One arginine sits at the center of this site on tubulin-specific chaperone A from Heterotrichida, on a helix crowded with other positively charged side chains. Facing it is a minibinder of 91 residues.

Target sequence: MDIIYKMEADNKRQLKIKSGVVKRITREHDSYQKEIQKDKDRIEKLRDNNGGEHAIRKQEEVLQETIQMIPNTKKRLQDALEDLCNFMKENDTDQEMISSEEWAESNRIVEQAREVFF

Starting binder sequence: MALDIIREVFDEFMSELYDLLFLVKEGGEEVSAEEMLEKLDELEEKFLAFIEKTERFLKKNGLTSIRPFVEIFYEDFKETAEEIRELLKSQ

Structure prediction before any mutation:
Amino acid sequence: MDIIYKMEADNKRQLKIKSGVVKRITREHDSYQKEIQKDKDRIEKLRDNNGGEHAIRKQEEVLQETIQMIPNTKKRLQDALEDLCNFMKENDTDQEMISSEEWAESNRIVEQAREVFF
Amino acid sequence: MALDIIREVFDEFMSELYDLLFLVKEGGEEVSAEEMLEKLDELEEKFLAFIEKTERFLKKNGLTSIRPFVEIFYEDFKETAEEIRELLKSQ
Repeated sequence: MDIIYKMEADNKRQLKIKSGVVKRITREHDSYQKEIQKDKDRIEKLRDNNGGEHAIRKQEEVLQETIQMIPNTKKRLQDALEDLCNFMKENDTDQEMISSEEWAESNRIVEQAREVFF
Repeated sequence: MALDIIREVFDEFMSELYDLLFLVKEGGEEVSAEEMLEKLDELEEKFLAFIEKTERFLKKNGLTSIRPFVEIFYEDFKETAEEIRELLKSQ
């Protein structure tokens, strides 16, 4: 049984799901970038304080592990963003969708996610 | 257990939470606040148990540097759960 009300709620729910995925991956990317900078600062402090070569090398391994997360995270973000944008395009003539709070939030999420690539 | 599988399970928790959110937003007078709070409490209990299991897995495997995704799901879940509770209070 397909009720117009149920289909409209499902579309808003799908929008929330897809934008949520994009939002969370964007935040994950930003967190890895912050961790990378913290790791670089830690290595610099070790070198300035005559930290042993072994300690510096171990910290550089940690840094590289975090850096390796970036390509995978960007790929996941690209895929999720494409999925969200395609869904929004499919619904951009539905007045109830485009006037919704969910739609406005999704646009903000898309804008923030695109900054990862520019 | 691969990180992709863990992320998929977290996404399923969020999908169920959004099901509750939209049931509350669109359900009108037919939606029992007491029933919705019970469903939310049950889902939250399962979610928090999975959080603990995931954090133990990451710690045991030396993966604590990548746990930000767990914290992000936790915060997103808590924010949305609070939204549901506020909507039910205003009814």

That arginine is the target's R24. At the start it meets D11, M14 and Y18 from the binder's first helix, and I72, F73 and D76 from its third. A script chooses the edits, always applying them to the best design so far. Every structure and binding outcome here comes from computation rather than experiment.

## Trial 1: S15L + I72Q + F73W

Which way does predicted affinity move with S15L + I72Q + F73W? Sharply downward.

Originally, binder S15 grazes target I17, I72 lies against target R24, R27 and E28, and F73 also meets R24. The edited binder cannot be placed reliably, so there are no new contacts to read. A polar glutamine and a bulky tryptophan may disturb the fit around R24, but no single edit can be blamed.

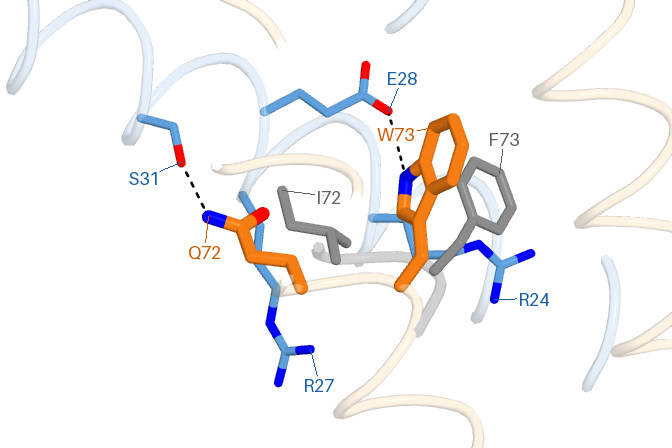
I72Q + F73W, with old side chains in gray, new ones in orange, and target R24, R27, E28 and S31 in blue. Here and below, any dashes link polar atoms that lie close in one sampled model; only those that persist from model to model count as bonds in the text.

## Trial 2: I66A + F73Y

Could I66A + F73Y cost the binder some of its grip? No, the modelled grip stays about as before.

In the binder's loop, alanine gives up most of isoleucine's contact with target Y32 and M69. Tyrosine at 73 rests on target R24 as phenylalanine does. The loop's hydrophobic packing may be dispensable, but neither edit is kept.

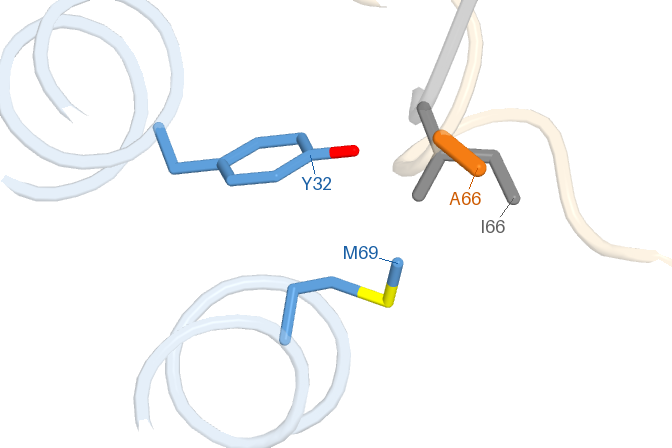
I66A beside target Y32 and M69.

## Trial 3: S65W

If S65W were the only change, would predicted binding remain the same? No, it would fall steeply.

The loop serine lightly brushes target Y32 and T66, while tryptophan brushes only Y32. Farther away, binder M14 loses its packing and Y18 its hydrogen bond with target R24, although F10 gains contact there. The large ring seems to unsettle the interface while adding little of its own.

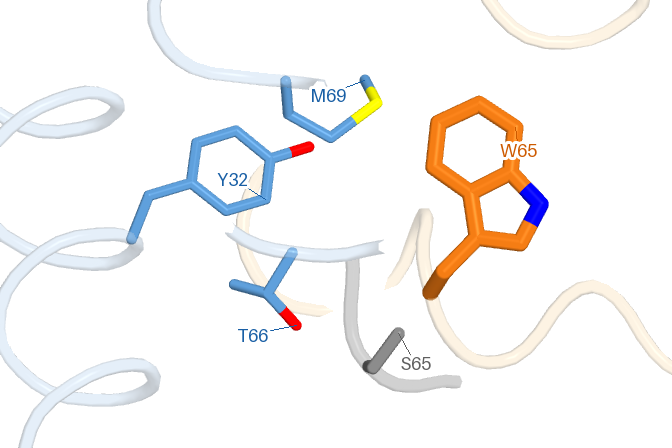
S65W near target Y32, T66 and M69.

## Trial 4: S15A + F22P + E79R

Where do S15A + F22P + E79R take the expected affinity? A long way down.

Binder F22 nestles among target K12, R13, K16 and E102, whereas neither P22 nor A15 holds a lasting contact. R79 replaces a glutamate near target K23 and brings positive charge close to target R27. The binder shifts position. Lost packing, proline's strain on a helix and charge repulsion could all contribute.

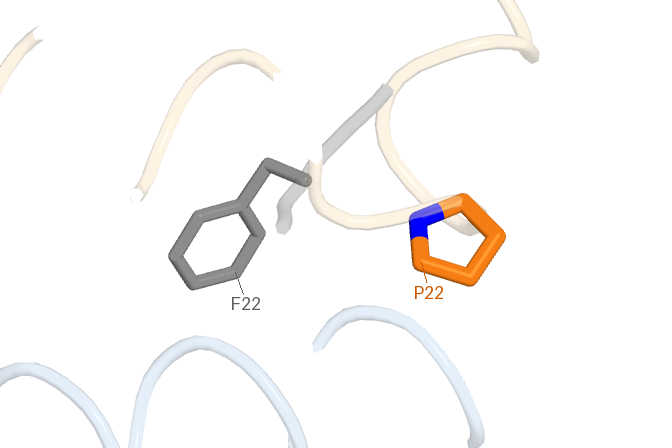
F22P with the old binder overlaid on the new pose, and no target residue near enough to draw.

## Trial 5: S15F + S65A

Might S15F + S65A loosen the binder's hold? No, the predicted hold is about the same.

Binder F15 lies against target R13 and I17, where serine only skims I17. A65 stays at the fringe, and binder E26 gains contact with target A9. The extra contacts bring no clear benefit, so the starting design stays.

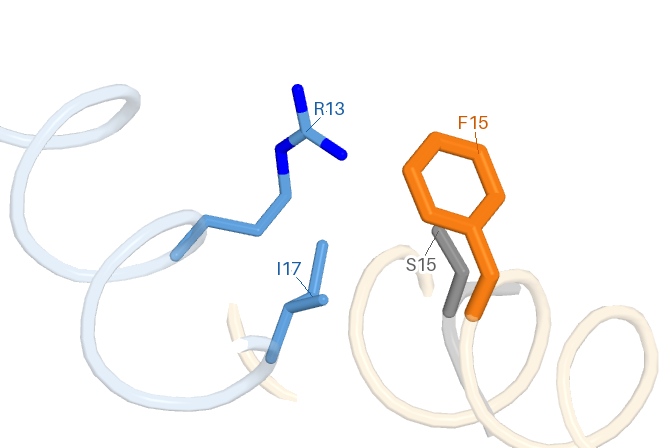
S15F beside target R13 and I17.

## Trial 6: L21F + I66L + F73L

Would binding be unchanged with just L21F + I66L + F73L? No, it is predicted to decrease.

Binder F21 reaches target K16 better than leucine does, but L66 keeps only target M69, letting go of Y32. L73 hardly reaches target R24, which also loses its hydrogen bond to binder Y18. Losses around the arginine may outweigh the gains elsewhere.

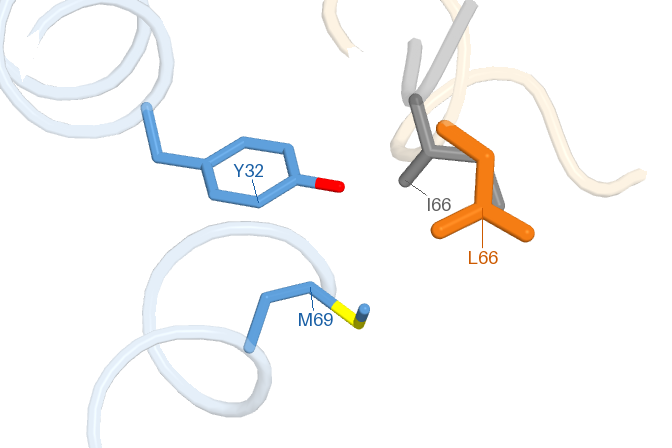
I66L with target Y32 and M69.

## Trial 7: M14D + F69L + I72Q

In which direction do M14D + F69L + I72Q send the computed affinity? Far downward.

Before the edits, binder M14 contacts target R24, F69 contacts target E28, and I72 spans both. Afterward, no dependable bound arrangement emerges. Making two hydrophobic side chains polar while shrinking a third plausibly removes too much central packing.

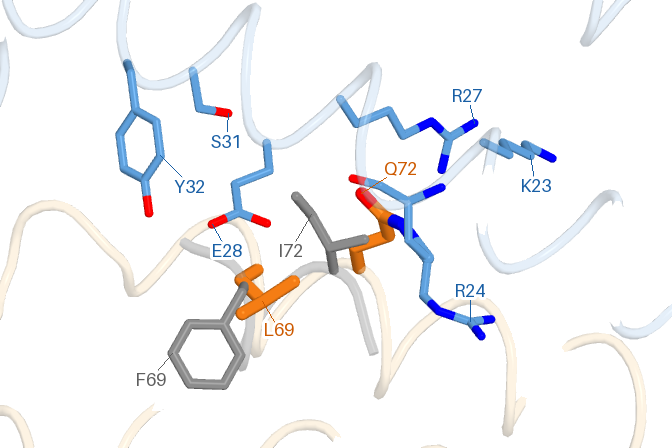
I72Q + F69L with target K23, R24, R27, E28, S31 and Y32.

## Trial 8: I66K

Could I66K cost the binder some grip? No, the predicted grip tightens, and the edit is carried forward.

Isoleucine sits against target Y32 and M69, while lysine merely grazes Y32, so the contacts do not explain the gain. A flexible, charged side chain may suit a loop near acidic target residues, but no salt bridge appears at this stage.

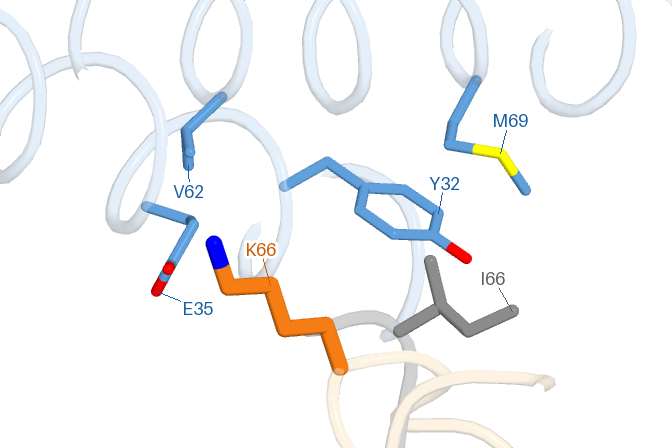
I66K among target Y32, E35, V62 and M69.

## Trial 9: G27F + F73Y

If G27F + F73Y were the only difference from the best design so far, would binding hold steady? No, modelled binding would decrease.

Binder loop position 27 makes no stable contact either way, and Y73 still meets target R24. However, binder F22 loses target K12, K16 and E102. Replacing a flexible glycine may disturb the nearby end of the first helix, though F73Y cannot be ruled out.

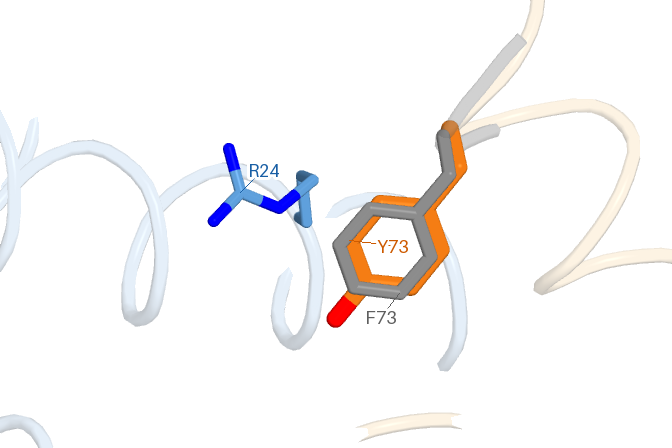
F73Y beside target R24.

## Trial 10: D11E + E26Y

Which way does predicted affinity go with D11E + E26Y? Upward, and both edits are kept.

The longer acid at binder position 11 preserves the salt bridge to target R24. Where E26 only skims the surface, Y26 leans on target K12 and forms hydrogen bonds with target E102 and, through a backbone contact, Y5. Binder K25 adds a salt bridge to target E101, while M14 leaves R24. Tyrosine's ring and hydroxyl offer a plausible explanation, but neither edit is tested alone.

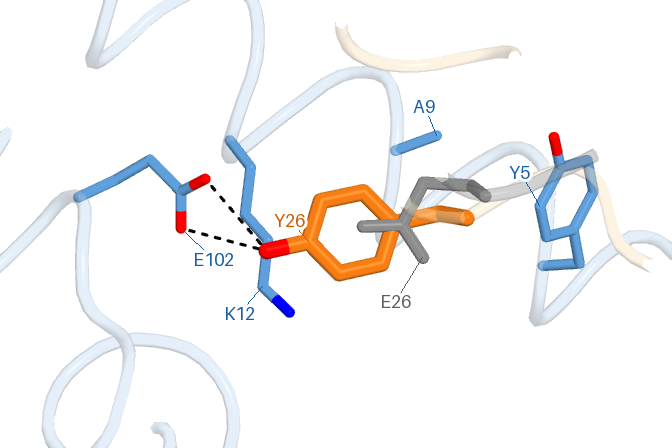
E26Y with target Y5, A9, K12 and E102.

## Trial 11: R7Y + D19S + S65G

Could R7Y + D19S + S65G weaken the hold? No, the computed hold strengthens, and all three join the best design so far.

Binder R7 pairs with target E28 but sits near the positive target R76. Y7 lies against both and hydrogen bonds to E28, which may relieve repulsion. S19 gives up a salt bridge to target R13, and position 65 has no stable contact before or after. Binder K66 now pairs with target E65. The credit belongs to the combination.

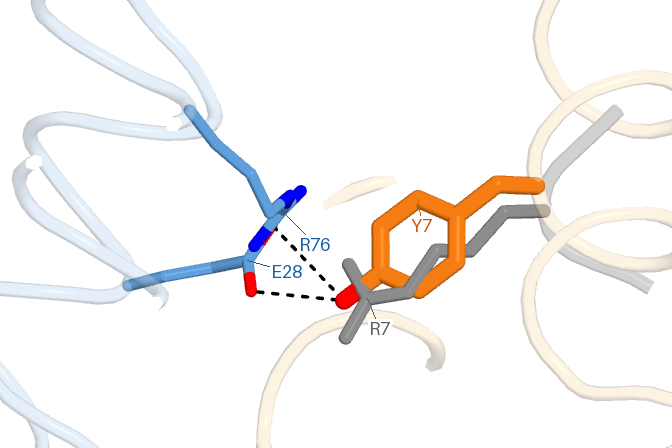
R7Y beside target E28 and R76.

## Trial 12: I72D + F73Y + D76E

Would I72D + F73Y + D76E leave binding as it is? No, predicted binding would drop sharply.

Binder D72 retains only target R27, losing R24 and E28. E76 keeps the salt bridge to target R24 but not K23, and Y73 stays against R24. Acids look attractive opposite a basic helix, yet position 72 may be more useful covering the carbon stems of those charged residues.

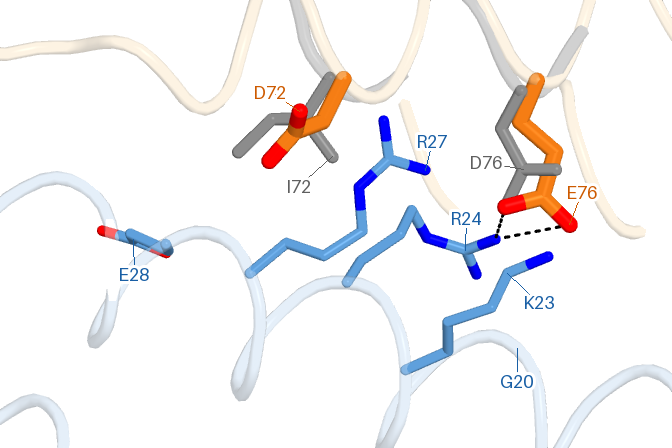
I72D + D76E facing target G20, K23, R24, R27 and E28.

## Trial 13: K25M + K66H + F73L

Where does modelled affinity head with K25M + K66H + F73L? Steeply downward.

Binder M25 cannot replace lysine's salt bridges to target E101 and E102. H66 trades the bridge to target E65 for contact with M69, while L73 still reaches target R24. Losing charge pairs at both ends of the interface is a likely contributor.

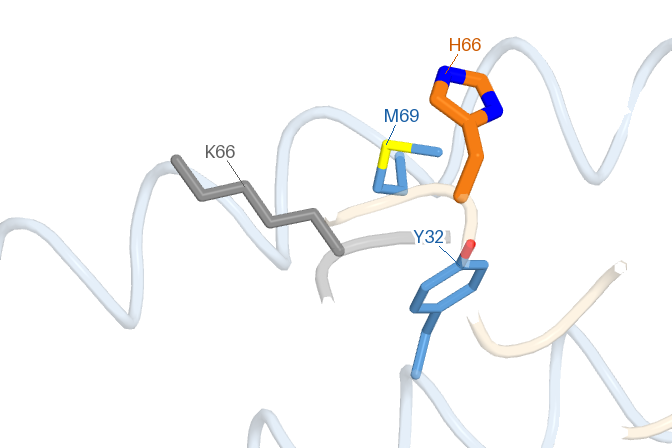
K66H near target Y32 and M69, with the old binder overlaid on the new pose.

## Trial 14: S15T

Does S15T cost any grip? No, the expected grip is about as before, and serine stays.

Threonine keeps contact with target I17 but lacks the hydrogen bond that serine now makes to target R13. Binder M14 regains target R24 as Y26 loses target Y5, so the changes may roughly cancel.

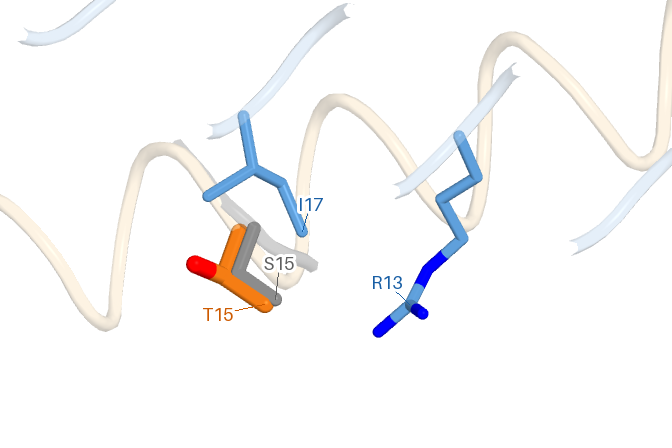
S15T beside target R13 and I17.

## Trial 15: Y7F + F22Y + Y26L

With only Y7F + F22Y + Y26L changed, would binding stay level? No, it is expected to decrease.

Binder F7 keeps its packing but has no hydroxyl to bond with target E28. Y22 adds a hydrogen bond to target E102, while L26 loses target Y5, K12 and E102 and only brushes D10. The new bond apparently cannot make up for the losses.

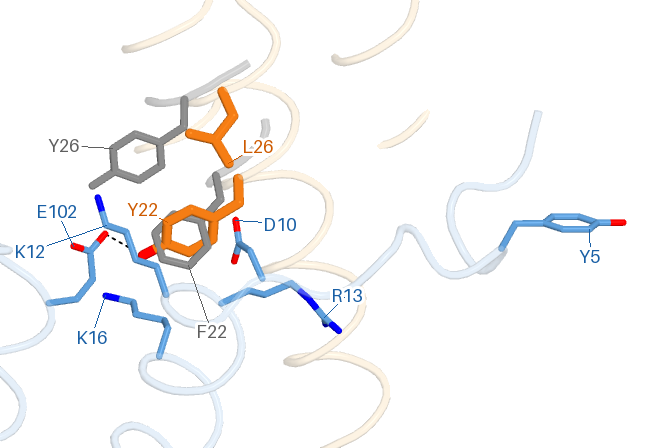
F22Y + Y26L among target Y5, D10, K12, R13, K16 and E102.

## Trial 16: S19K + Y26W + I72A

Which direction does predicted affinity take with S19K + Y26W + I72A? Downward.

Binder K19 lies against target R13, another positive residue. W26 keeps target K12 but loses tyrosine's hydrogen bonds, and little A72 reaches target R24 without covering R27 or E28. Any of these could outweigh binder E79's new salt bridges to target K23 and R27.

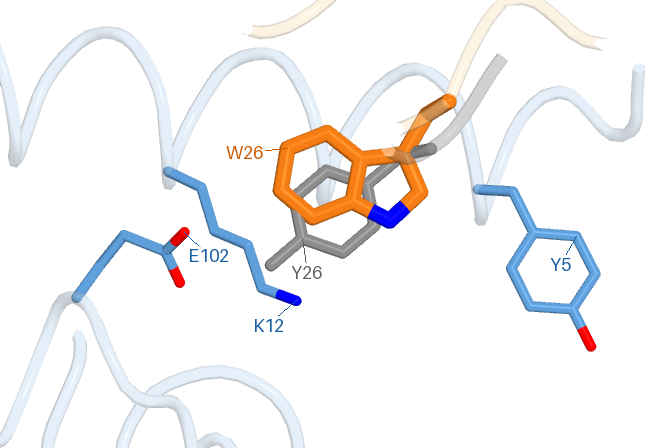
Y26W with target Y5, K12 and E102.

## Trial 17: Y7D + I72Y

Could Y7D + I72Y cost the binder some grip? Yes, the modelled grip loosens greatly.

Binder D7 replaces a ring and its hydrogen bond with a negative charge beside target E28. Y72 keeps isoleucine's partners, though binder Y18 loses its hydrogen bond to target R24. Repulsion is the obvious suspect, but the added bulk at 72 may matter too.

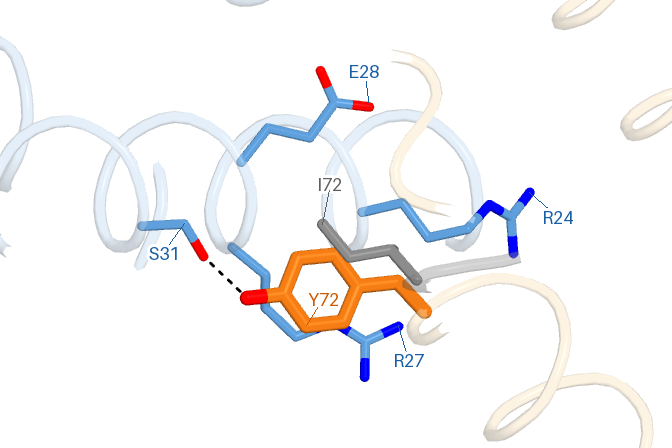
I72Y facing target R24, R27, E28 and S31.

## What this target wants

The best design overall carries R7Y + D11E + D19S + E26Y + S65G + I66K. It is predicted to bind far better than the start, with a confidently modelled interface.

Its sequence: MALDIIYEVFEEFMSELYSLLFLVKYGGEEVSAEEMLEKLDELEEKFLAFIEKTERFLKKNGLTGKRPFVEIFYEDFKETAEEIRELLKSQ

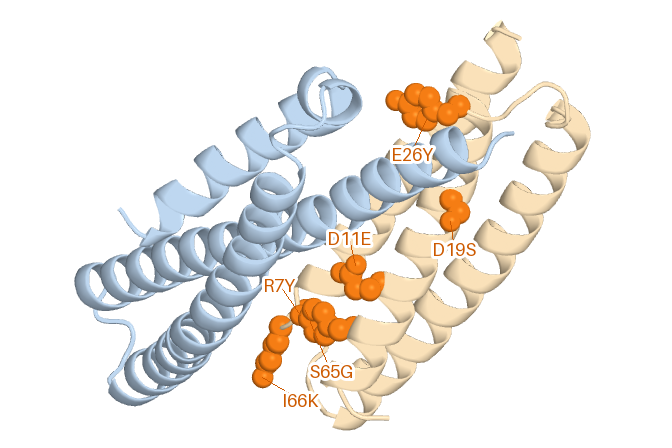
The final complex, with the target in pale blue, the binder in pale orange, and side chains that differ from the start as orange spheres.

At the center, the predictions favor surrounding target R24 with acids at binder positions 11 and 76, a hydrogen bond from Y18, and hydrophobic packing from I72 and F73. Every replacement of I72 fares worse, although always alongside other edits.

Along the first helix, they favor an aromatic ring at 22, lysine at 25 for target E101 and E102, and tyrosines at 7 and 26 that both pack and hydrogen bond. Position 15 appears more forgiving. In the loop, they favor a small residue at 65 and lysine at 66, the only gain traced to a single edit.

The predictions argue against tryptophan at 65 and, less directly, against proline at 22, like charges facing target R27 or E28, and polar replacements for the central hydrophobic residues. Even this highly charged site appears to want nonpolar packing alongside its salt bridges.